# Variants of a minibinder against a PIN domain protein

The target is a ribonuclease PIN domain-containing protein from Candidatus Marsarchaeota.

Target sequence: MRKDEMMKKSHVLVLDTPAIIKGYLQPTFNYTTQLVINEINRIADFDPSYLMALVEVLEFDKDSFNQVKKVAIDSGDFWVLSYTDLSVLALANQLKQQGFFTSVASDDYALLNVANFLGLNALMVTNKKPDFRLIKWRWYCPVCGYKKTLGLKVCPECGSPLKRSPCKL

Starting minibinder sequence: NYGLTHEELIKLFAEVMRRVKEDPDFRSELKDHFARKGLSYDDYLRVKATGDIRKMIPFYLAIYDFAMEQYKRARQ

Modelled complex:
Amino acid sequence: MRKDEMMKKSHVLVLDTPAIIKGYLQPTFNYTTQLVINEINRIADFDPSYLMALVEVLEFDKDSFNQVKKVAIDSGDFWVLSYTDLSVLALANQLKQQGFFTSVASDDYALLNVANFLGLNALMVTNKKPDFRLIKWRWYCPVCGYKKTLGLKVCPECGSPLKRSPCKL
Amino acid sequence: NYGLTHEELIKLFAEVMRRVKEDPDFRSELKDHFARKGLSYDDYLRVKATGDIRKMIPFYLAIYDFAMEQYKRARQ
């Protein structure tokens, strides 16, 4: 990204763990959460100091986290996302609401799907052209036909694992 | 940006920021660069600690120019 585009548009980039490890950065305005830092610090034989010189840690607020949680439940992605994943989305959502052009870099399709529903600029960390689509997932019980799962992992009627299928937006 | 690839630009900025942190003479060059633009290194540190992204913009613009000057100088 050119200097004037980066500064004039107030572009900020929020990064998950794979994005930082792979060096998917811009020269300035790289942000992440403490939870991502904690994950990076647990990686054996990885020296993060080179990349961390460009990355700043920001806190996310509860209102943004609750909005992200609601969107993730509605999209059917909630229970496949870690708490760390939700923190990345919460920070990015908060920055967008503060008026920044906010991008999220990740290799996690579920994270990026939620990012798209939040109106964030989702960036796939890969050398290949992105091929993900906006998807709403419906969860259902294949054993008893229960369909109102509301973010559950197991059927409340029979205890069987739920399955997901795409539905039209 | 002098024909730098994205990867080369990231490496340049990472090296500049590392040297600012670790090398007092290099840090003084950045302080002088800030002063020529009407900025203060002490203010940069204060604003950075607040997490106020909008107030950081003039400092990061100045750092970008500084990094490009360092790159040009090193290639001469």
């Amino acid at each position: 990204m050119r200097k004037d585009e980066m500064m004039k548009k107030s572009h900020v980039l929020v990064l998950d763990t794979p994005a930082i490890i792979k060096g998917y950065l811009q020269p300035t305005f790289n942000y992440t959460t403490q939870l991502v830092i904690n994950e990076i610090n647990r990686i054996a034989d990885f020296d993060p100091s080179y990349l961390m010189a460009l990355v700043e840690v920001l806190e996310f607020d509860k209102d943004s986290f609750n909005q992200v949680k609601k969107v993730a439940i509605d999209s059917g992605d909630f229970w496949v996302l870690s708490y760390t994943d939700l923190s990345v989305l919460a920070l990015a959502n908060q920055l967008k609401q503060q008026g920044f052009f906010t991008s999220v870099a990740s290799d996690d399709y579920a994270l990026l799907n939620v990012a798209n529903f939040l109106g964030l600029n989702a960036l796939m960390v890969t050398n290949k052209k992105p091929d993900f689509r906006l998807i709403k997932w419906r969860w259902y019980c294949p054993v008893c036909g229960y369909k109102k799962t509301l973010g559950l992992k197991v059927c409340p009627e029979c205890g069987s694992p739920l399955k997901r299928s795409p539905c039209k937006l | 940006n002098y024909g730098l690839t994205h990867e080369e630009l990231i490496k340049l900025f990472a090296e500049v920021m590392r040297r600012v942190k670790e090398d007092p003479d290099f840090r003084s060059e950045l302080k002088d660069h800030f002063a020529r633009k009407g900025l203060s290194y002490d203010d940069y540190l204060r604003v950075k600690a607040t997490g106020d992204i909008r107030k950081m913009i003039p400092f990061y613009l100045a750092i970008y120019d500084f990094a490009m000057e360092q790159y040009k100088r090193a290639r001469q």

Nothing here rests on measured binding; every structure and every outcome is a computed prediction.

## Variant 1

Q: What happens when the starting design receives Ile10Met, in helix 1?

A: Predicted affinity decreases sharply. Ile10 rests against the target's Leu25, Gln26 and Pro27. The methionine variant cannot be placed reliably on the target, so its contacts are unknown. A longer, more flexible side chain may fit this loop less well than a compact, branched one. The starting design remains the running best.

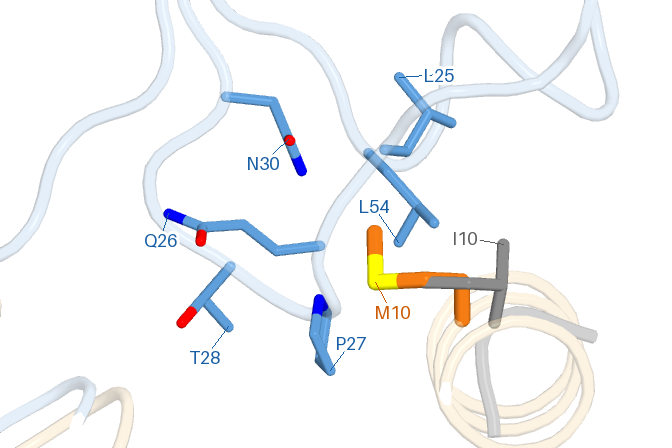
Ile10Met is overlaid on the earlier design's pose, with the old side chain in gray, the new one in orange and target residues, including Leu25, Gln26 and Pro27, in blue. Each close-up shows one of several predicted models, with close polar atoms joined by dashes; only those that persist from model to model count as bonds in the text.

## Variant 2

Q: How does Ala14Met, one turn further along helix 1, fare?

A: The edit is predicted to be deleterious. Ala14 sits against the target's Tyr50 and Leu54. Methionine keeps both and reaches target Leu51, but binder Ile53 loses touch with target Val12. The extra bulk may shift the binder enough to loosen packing elsewhere. Alanine stays.

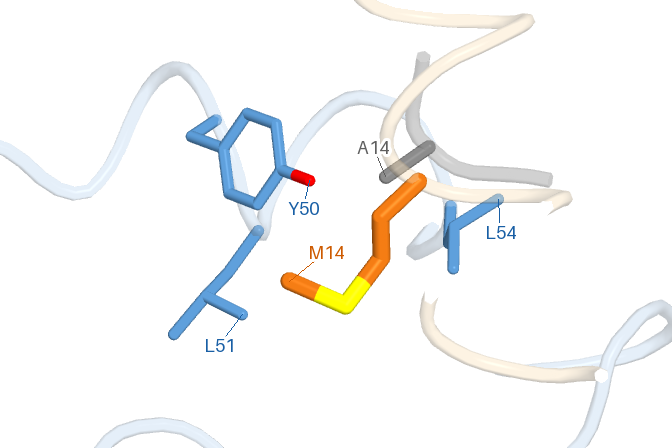
Ala14Met is shown with target Tyr50, Leu51 and Leu54.

## Variant 3

Q: What is the effect of Arg54Ile, in the binder's helix 4?

A: Computed binding goes down. Arg54 lies against target Phe100 and forms a hydrogen bond to the backbone of target Gln98. Isoleucine preserves the packing, but its side chain cannot donate a hydrogen bond, which probably explains the decline. Binder Leu61 also loses contact with target Lys3. The edit is dropped.

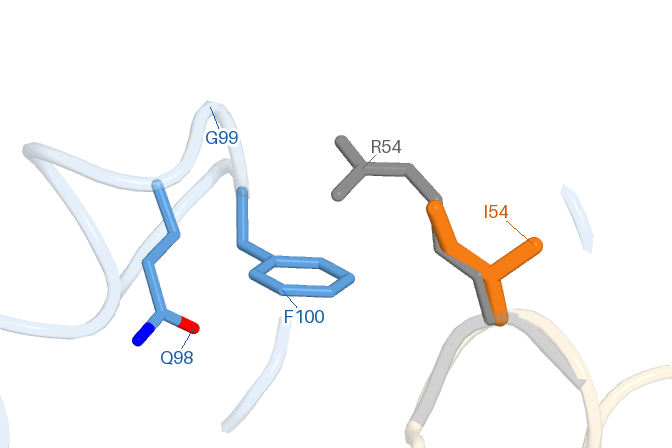
Arg54Ile appears beside target Gln98, Gly99 and Phe100.

## Variant 4

Q: Leu61Glu puts an acidic side chain on helix 4. What follows?

A: Predicted affinity increases. Leu61 touches the target's Lys3 and Met7, whereas glutamate makes no lasting contact in this model. Elsewhere, binder Phe13 gains contact with target Leu54, and binder Tyr60 loses its hydrogen bond to target Glu56. These changes do not clearly explain the gain, although a negative charge near Lys3 may be favorable. This variant becomes the running best.

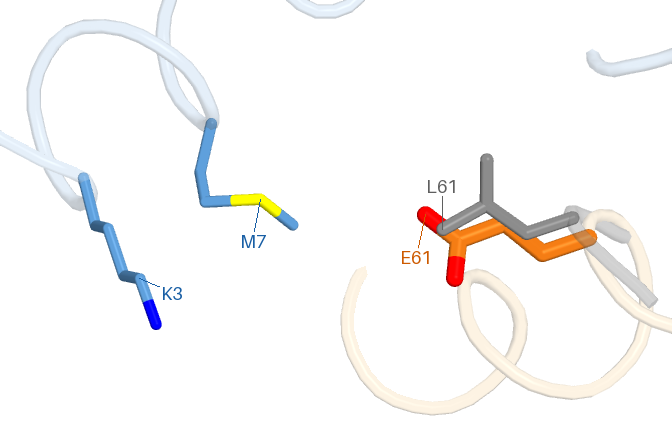
Leu61Glu is drawn with target Lys3 and Met7.

## Variant 5

Q: With Glu61 in place, what does Lys48Ala in helix 3 do?

A: It is expected to hurt badly. Lys48 lies against target Glu56 and forms a salt bridge with it. Alanine has neither the charge nor the reach for that pairing, and the variant has no dependable bound arrangement. The salt bridge may therefore help position the binder. Lys48 is retained.

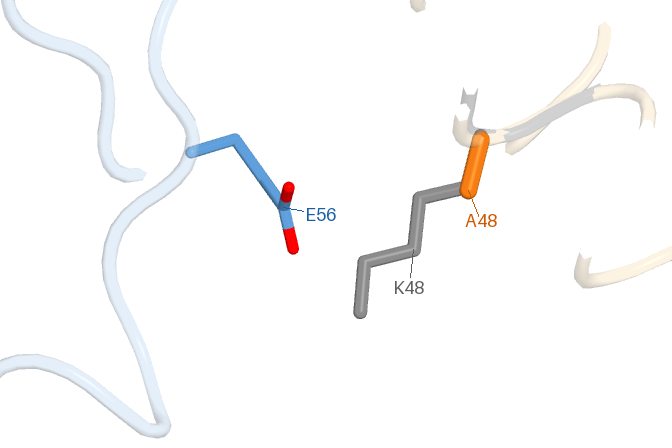
Lys48Ala is superimposed on the earlier design's pose, next to target Glu56.

## Variant 6

Q: How does Lys48Arg, at the same position, compare with the running best?

A: This edit is predicted to be neutral. Arginine reproduces both the packing and the salt bridge with target Glu56. Taken with the alanine result, this suggests that a long, positively charged side chain matters more than the shape of its tip. The running best keeps lysine.

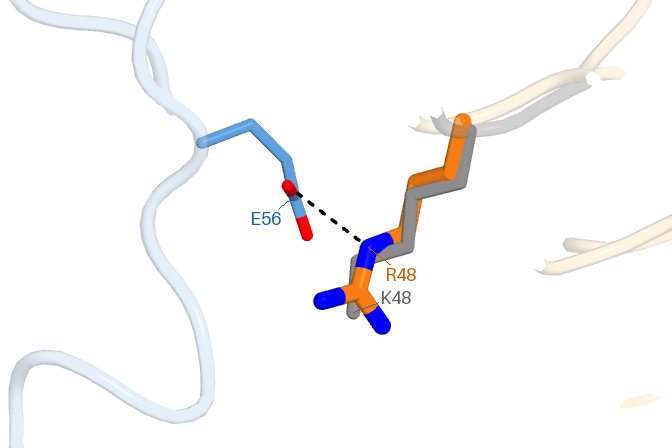
Lys48Arg is shown with target Glu56.

## Variant 7

Q: What comes of Ile53Arg, in helix 4?

A: Predicted binding is much weaker. In the running best, Ile53 nestles among the target's Val12, Phe29, Tyr31, Leu58, Leu95 and Phe100. Of these, arginine keeps only Phe29 and Phe100, while adding a hydrogen bond to the backbone of target His11. Binder Arg54 also loses its bond to target Gln98.

Binder Leu4, His6 and Leu9 pick up contacts with target Met1, but these apparently cannot offset putting a charge at a hydrophobic pocket. The edit is set aside.

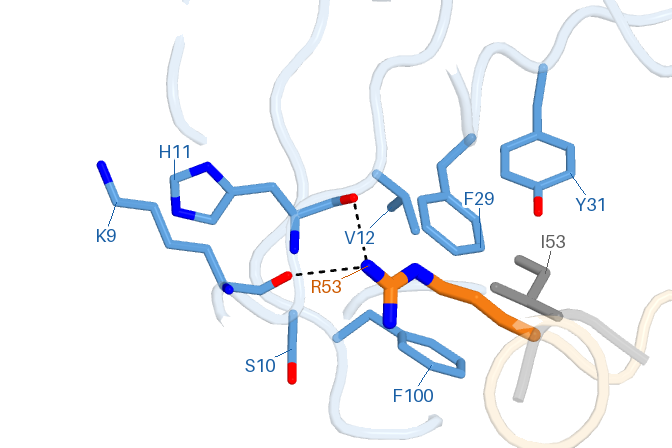
Ile53Arg appears among target residues including His11, Val12, Phe29, Tyr31 and Phe100.

## Variant 8

Q: Does Met17Tyr, in helix 1, alter the prediction?

A: Computed binding stays about level. Met17 touches the target's Ala53 and Leu54, while tyrosine touches only Leu54. Binder Phe13 also loses contact with target Thr28 and Leu54. The contacts do not explain why these losses cost so little. Methionine remains in the running best.

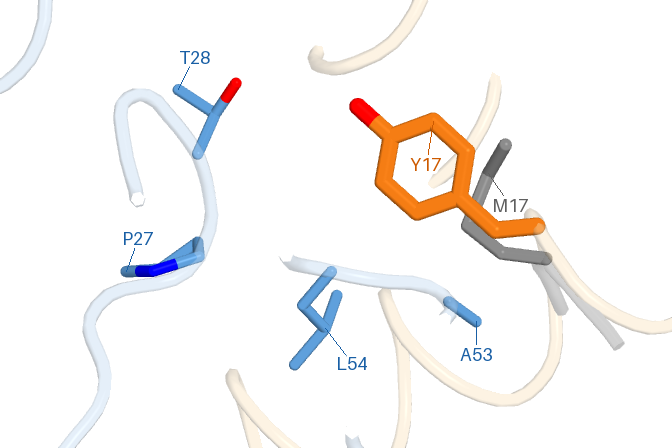
Met17Tyr is drawn with target Pro27, Thr28, Ala53 and Leu54.

## Variant 9

Q: Phe13Tyr adds a hydroxyl group to a ring on helix 1. What is the result?

A: Predicted affinity decreases greatly. Both rings contact the target's Pro27, Thr28 and Leu54, so a change of partners cannot account for it. One possibility is that the hydroxyl is partly buried, giving up water without finding a replacement hydrogen bond. Phe13 stays.

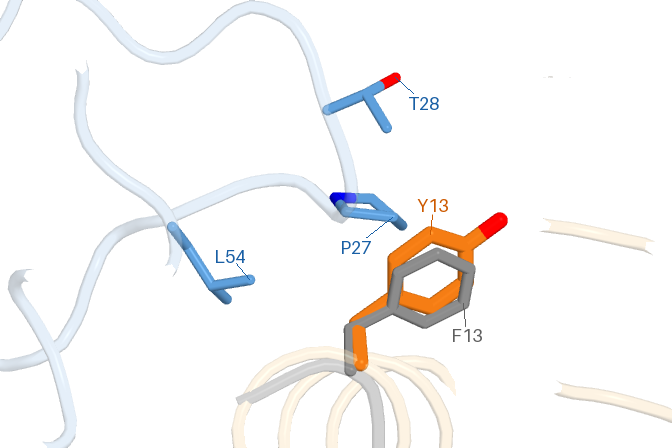
Phe13Tyr is shown beside target Pro27, Thr28 and Leu54.

## Variant 10

Q: How does the running best respond to Ile53Trp?

A: Computed binding goes down steeply. Isoleucine fits the target's hydrophobic pocket around Val12, Phe29 and Leu95, but the tryptophan variant yields no trustworthy pose. Tryptophan is also hydrophobic, so the likely difficulty is the size and rigidity of its ring system. The edit is not carried forward.

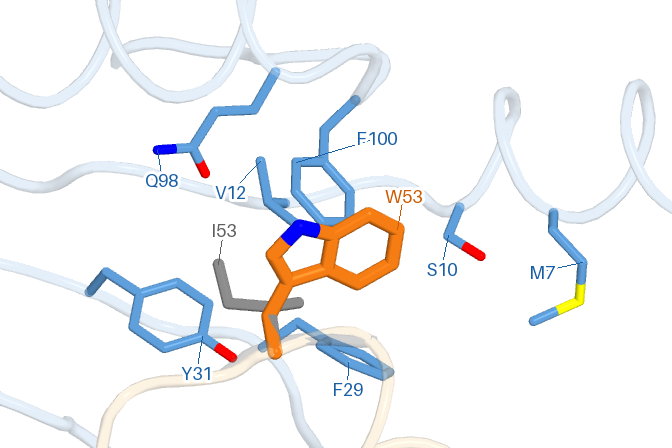
Ile53Trp is laid onto the earlier design's pose, among target residues including Val12, Phe29, Tyr31 and Phe100.

## Variant 11

Q: What does Arg18Ile, in helix 1, do?

A: It is predicted to be beneficial. Arg18 only grazes target Ala53, whereas isoleucine settles against both that residue and target Tyr50. The backbone of binder Lys11 also gains a hydrogen bond to Tyr50. A compact nonpolar side chain plausibly suits this helical patch better than a long, charged one. The running best now carries Arg18Ile/Leu61Glu.

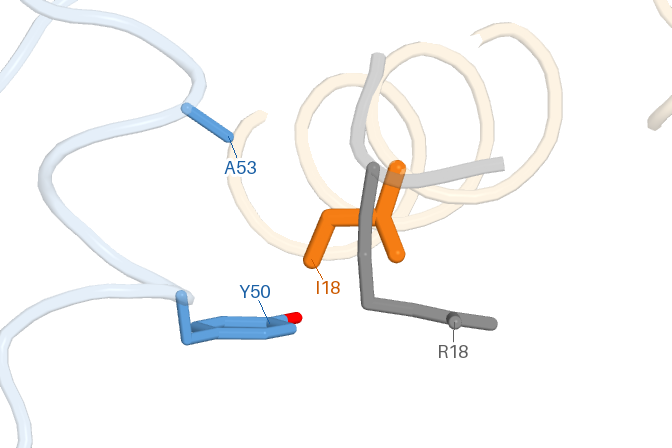
Arg18Ile appears with target Tyr50 and Ala53.

## Variant 12

Q: What happens with Ile53Ala, which shortens that helix 4 side chain?

A: Predicted binding is far weaker. Alanine still touches the target's Phe29 and Phe100 but no longer reaches Val12, Tyr31, Leu58 or Leu95. Its methyl group probably leaves much of the pocket empty, burying less hydrophobic surface. The running best is unchanged.

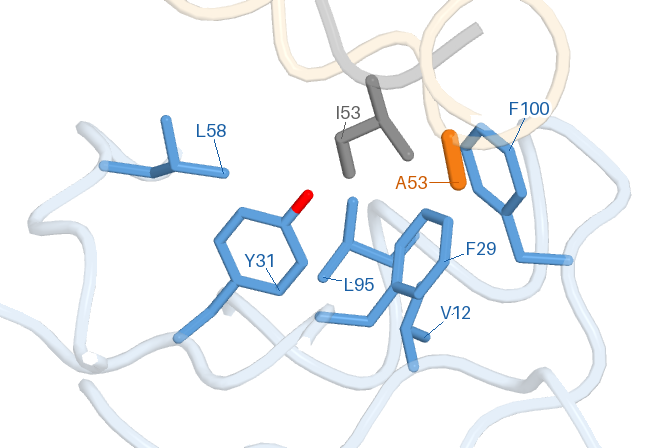
Ile53Ala is shown with target Val12, Phe29, Tyr31, Leu58, Leu95 and Phe100.

## Variant 13

Q: What is the effect of Asn1Glu, in the loop at the binder's N terminus?

A: Predicted affinity is essentially unchanged. Neither asparagine nor glutamate holds a persistent contact with the target. Chain ends are often mobile and exposed to water, which may be why the added charge matters little. The edit is not kept.

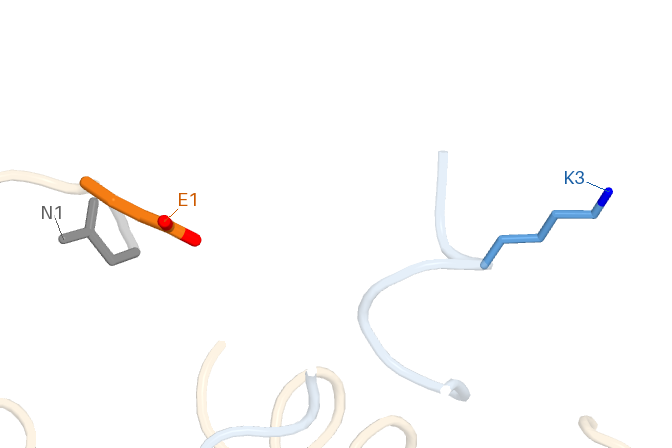
Asn1Glu is drawn with target Lys3.

## Variant 14

Q: How does Leu9Phe, in helix 1, turn out?

A: The edit is expected to hurt. Leu9 leans on target Pro27, while phenylalanine finds no stable partner on the target. Aromatic rings often pack well against proline, but this one may be unable to adopt a suitable angle from its place on the helix. Leucine stays.

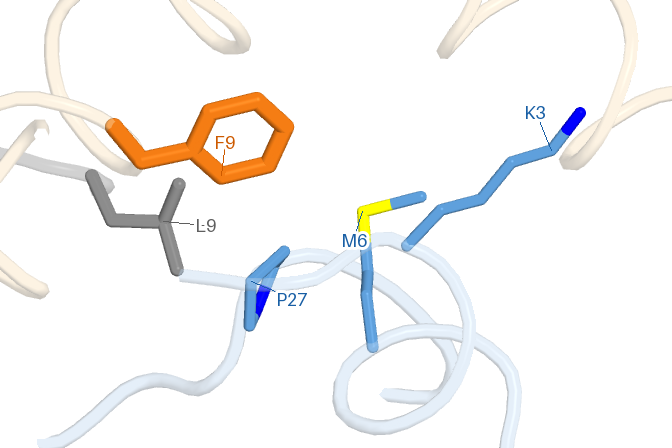
Leu9Phe appears with target Lys3, Met6 and Pro27.

## Variant 15

Q: Ile53Met exchanges a branched side chain for an unbranched one of similar volume. What follows?

A: It is predicted to be strongly deleterious. Methionine keeps the target's Val12, Phe29, Tyr31 and Phe100 but loses Leu58 and Leu95, and binder Ile57 comes away from target Phe29. Binder Leu4 and His6 gain contacts with target Met1, and His6 with target Gln26, without making up the difference.

Since arginine, tryptophan and alanine also fare poorly, the pocket seems to select for shape as well as hydrophobicity. Ile53 is retained.

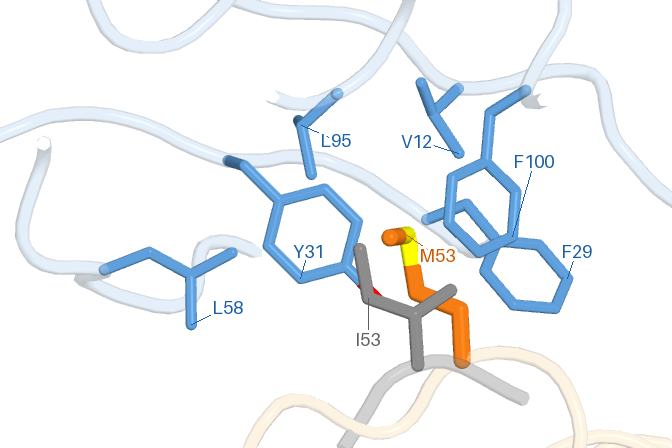
Ile53Met is shown among target Val12, Phe29, Tyr31, Leu58, Leu95 and Phe100.

## Variant 16

Q: What happens when Ile10Val removes one carbon from a helix 1 side chain?

A: Computed binding goes up. Valine keeps isoleucine's contacts with the target's Leu25, Gln26 and Pro27. Binder His6 now touches target Gln26, binder Ile18 reaches target Ser49, and binder Lys21 forms a hydrogen bond to the backbone of target Met52. In exchange, binder Lys11 loses its bond to target Tyr50, and binder Phe13 its contact with target Leu54.

The smaller branched side chain may let helix 1 settle more favorably, which would also fit the poor result with the longer methionine. The edit joins the running best.

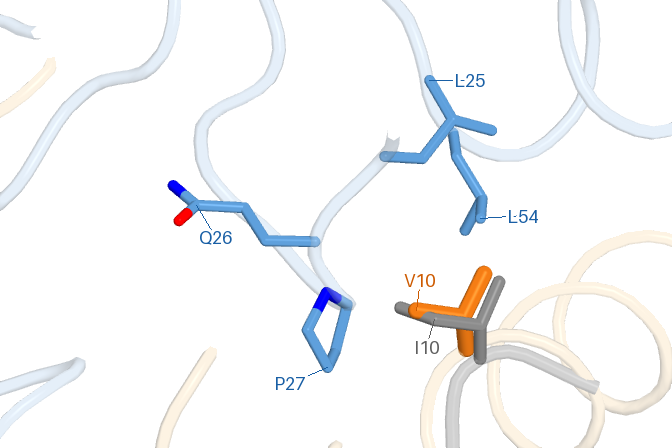
Ile10Val is drawn with target Leu25, Gln26, Pro27 and Leu54.

## The overall best design

The best design carries Ile10Val/Arg18Ile/Leu61Glu. Its predicted binding is much stronger than that of the starting design, and its interface is modelled with confidence.

Final sequence: NYGLTHEELVKLFAEVMIRVKEDPDFRSELKDHFARKGLSYDDYLRVKATGDIRKMIPFYEAIYDFAMEQYKRARQ

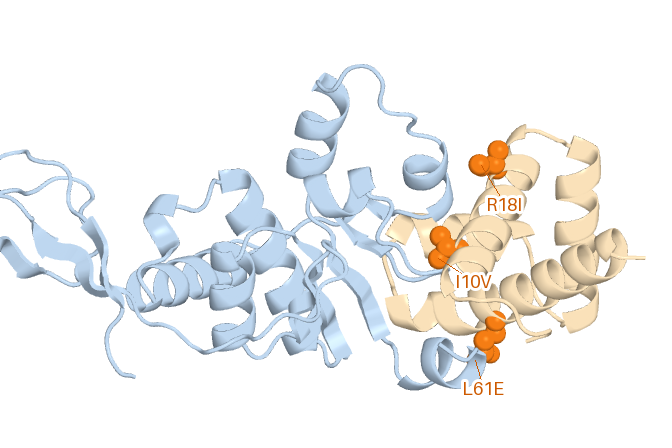
The whole final complex is shown with the target in pale blue, the binder in pale orange and the side chains changed by Ile10Val/Arg18Ile/Leu61Glu as orange spheres.

## What this target wants from a binder

The predictions favor closely fitted hydrophobic side chains on helices 1 and 4. The clearest preference is for isoleucine at binder position 53, in the pocket formed by target Val12, Phe29, Tyr31, Leu95 and Phe100. Against the target's loop from Leu25 to Thr28, they favor leucine at binder position 9, a small branched valine at 10 and phenylalanine at 13. Facing the target's helical stretch from Ser49 to Leu54, they favor a small alanine at binder position 14 and a nonpolar isoleucine at 18.

Around this core, the predictions favor lysine or arginine at binder position 48 to pair with target Glu56, and arginine at 54 to reach the backbone of target Gln98. Glutamate is preferred to leucine at binder position 61, where it touches target Met7 in the final model. Binder His6, Lys21, Ile57, Tyr60 and Tyr64 also meet the target, and binder Asp65 forms a salt bridge with target Lys3, but no variant tests these positions.

The predictions argue against charged, bulky, tiny or unbranched replacements for binder Ile53, methionine at 10 or 14, phenylalanine at 9, a hydroxyl on the ring at 13, and removal of the polar contacts at 48 and 54. Added bulk and added contacts are no guarantee of stronger predicted binding, which seems to depend more on how well each side chain fits its site.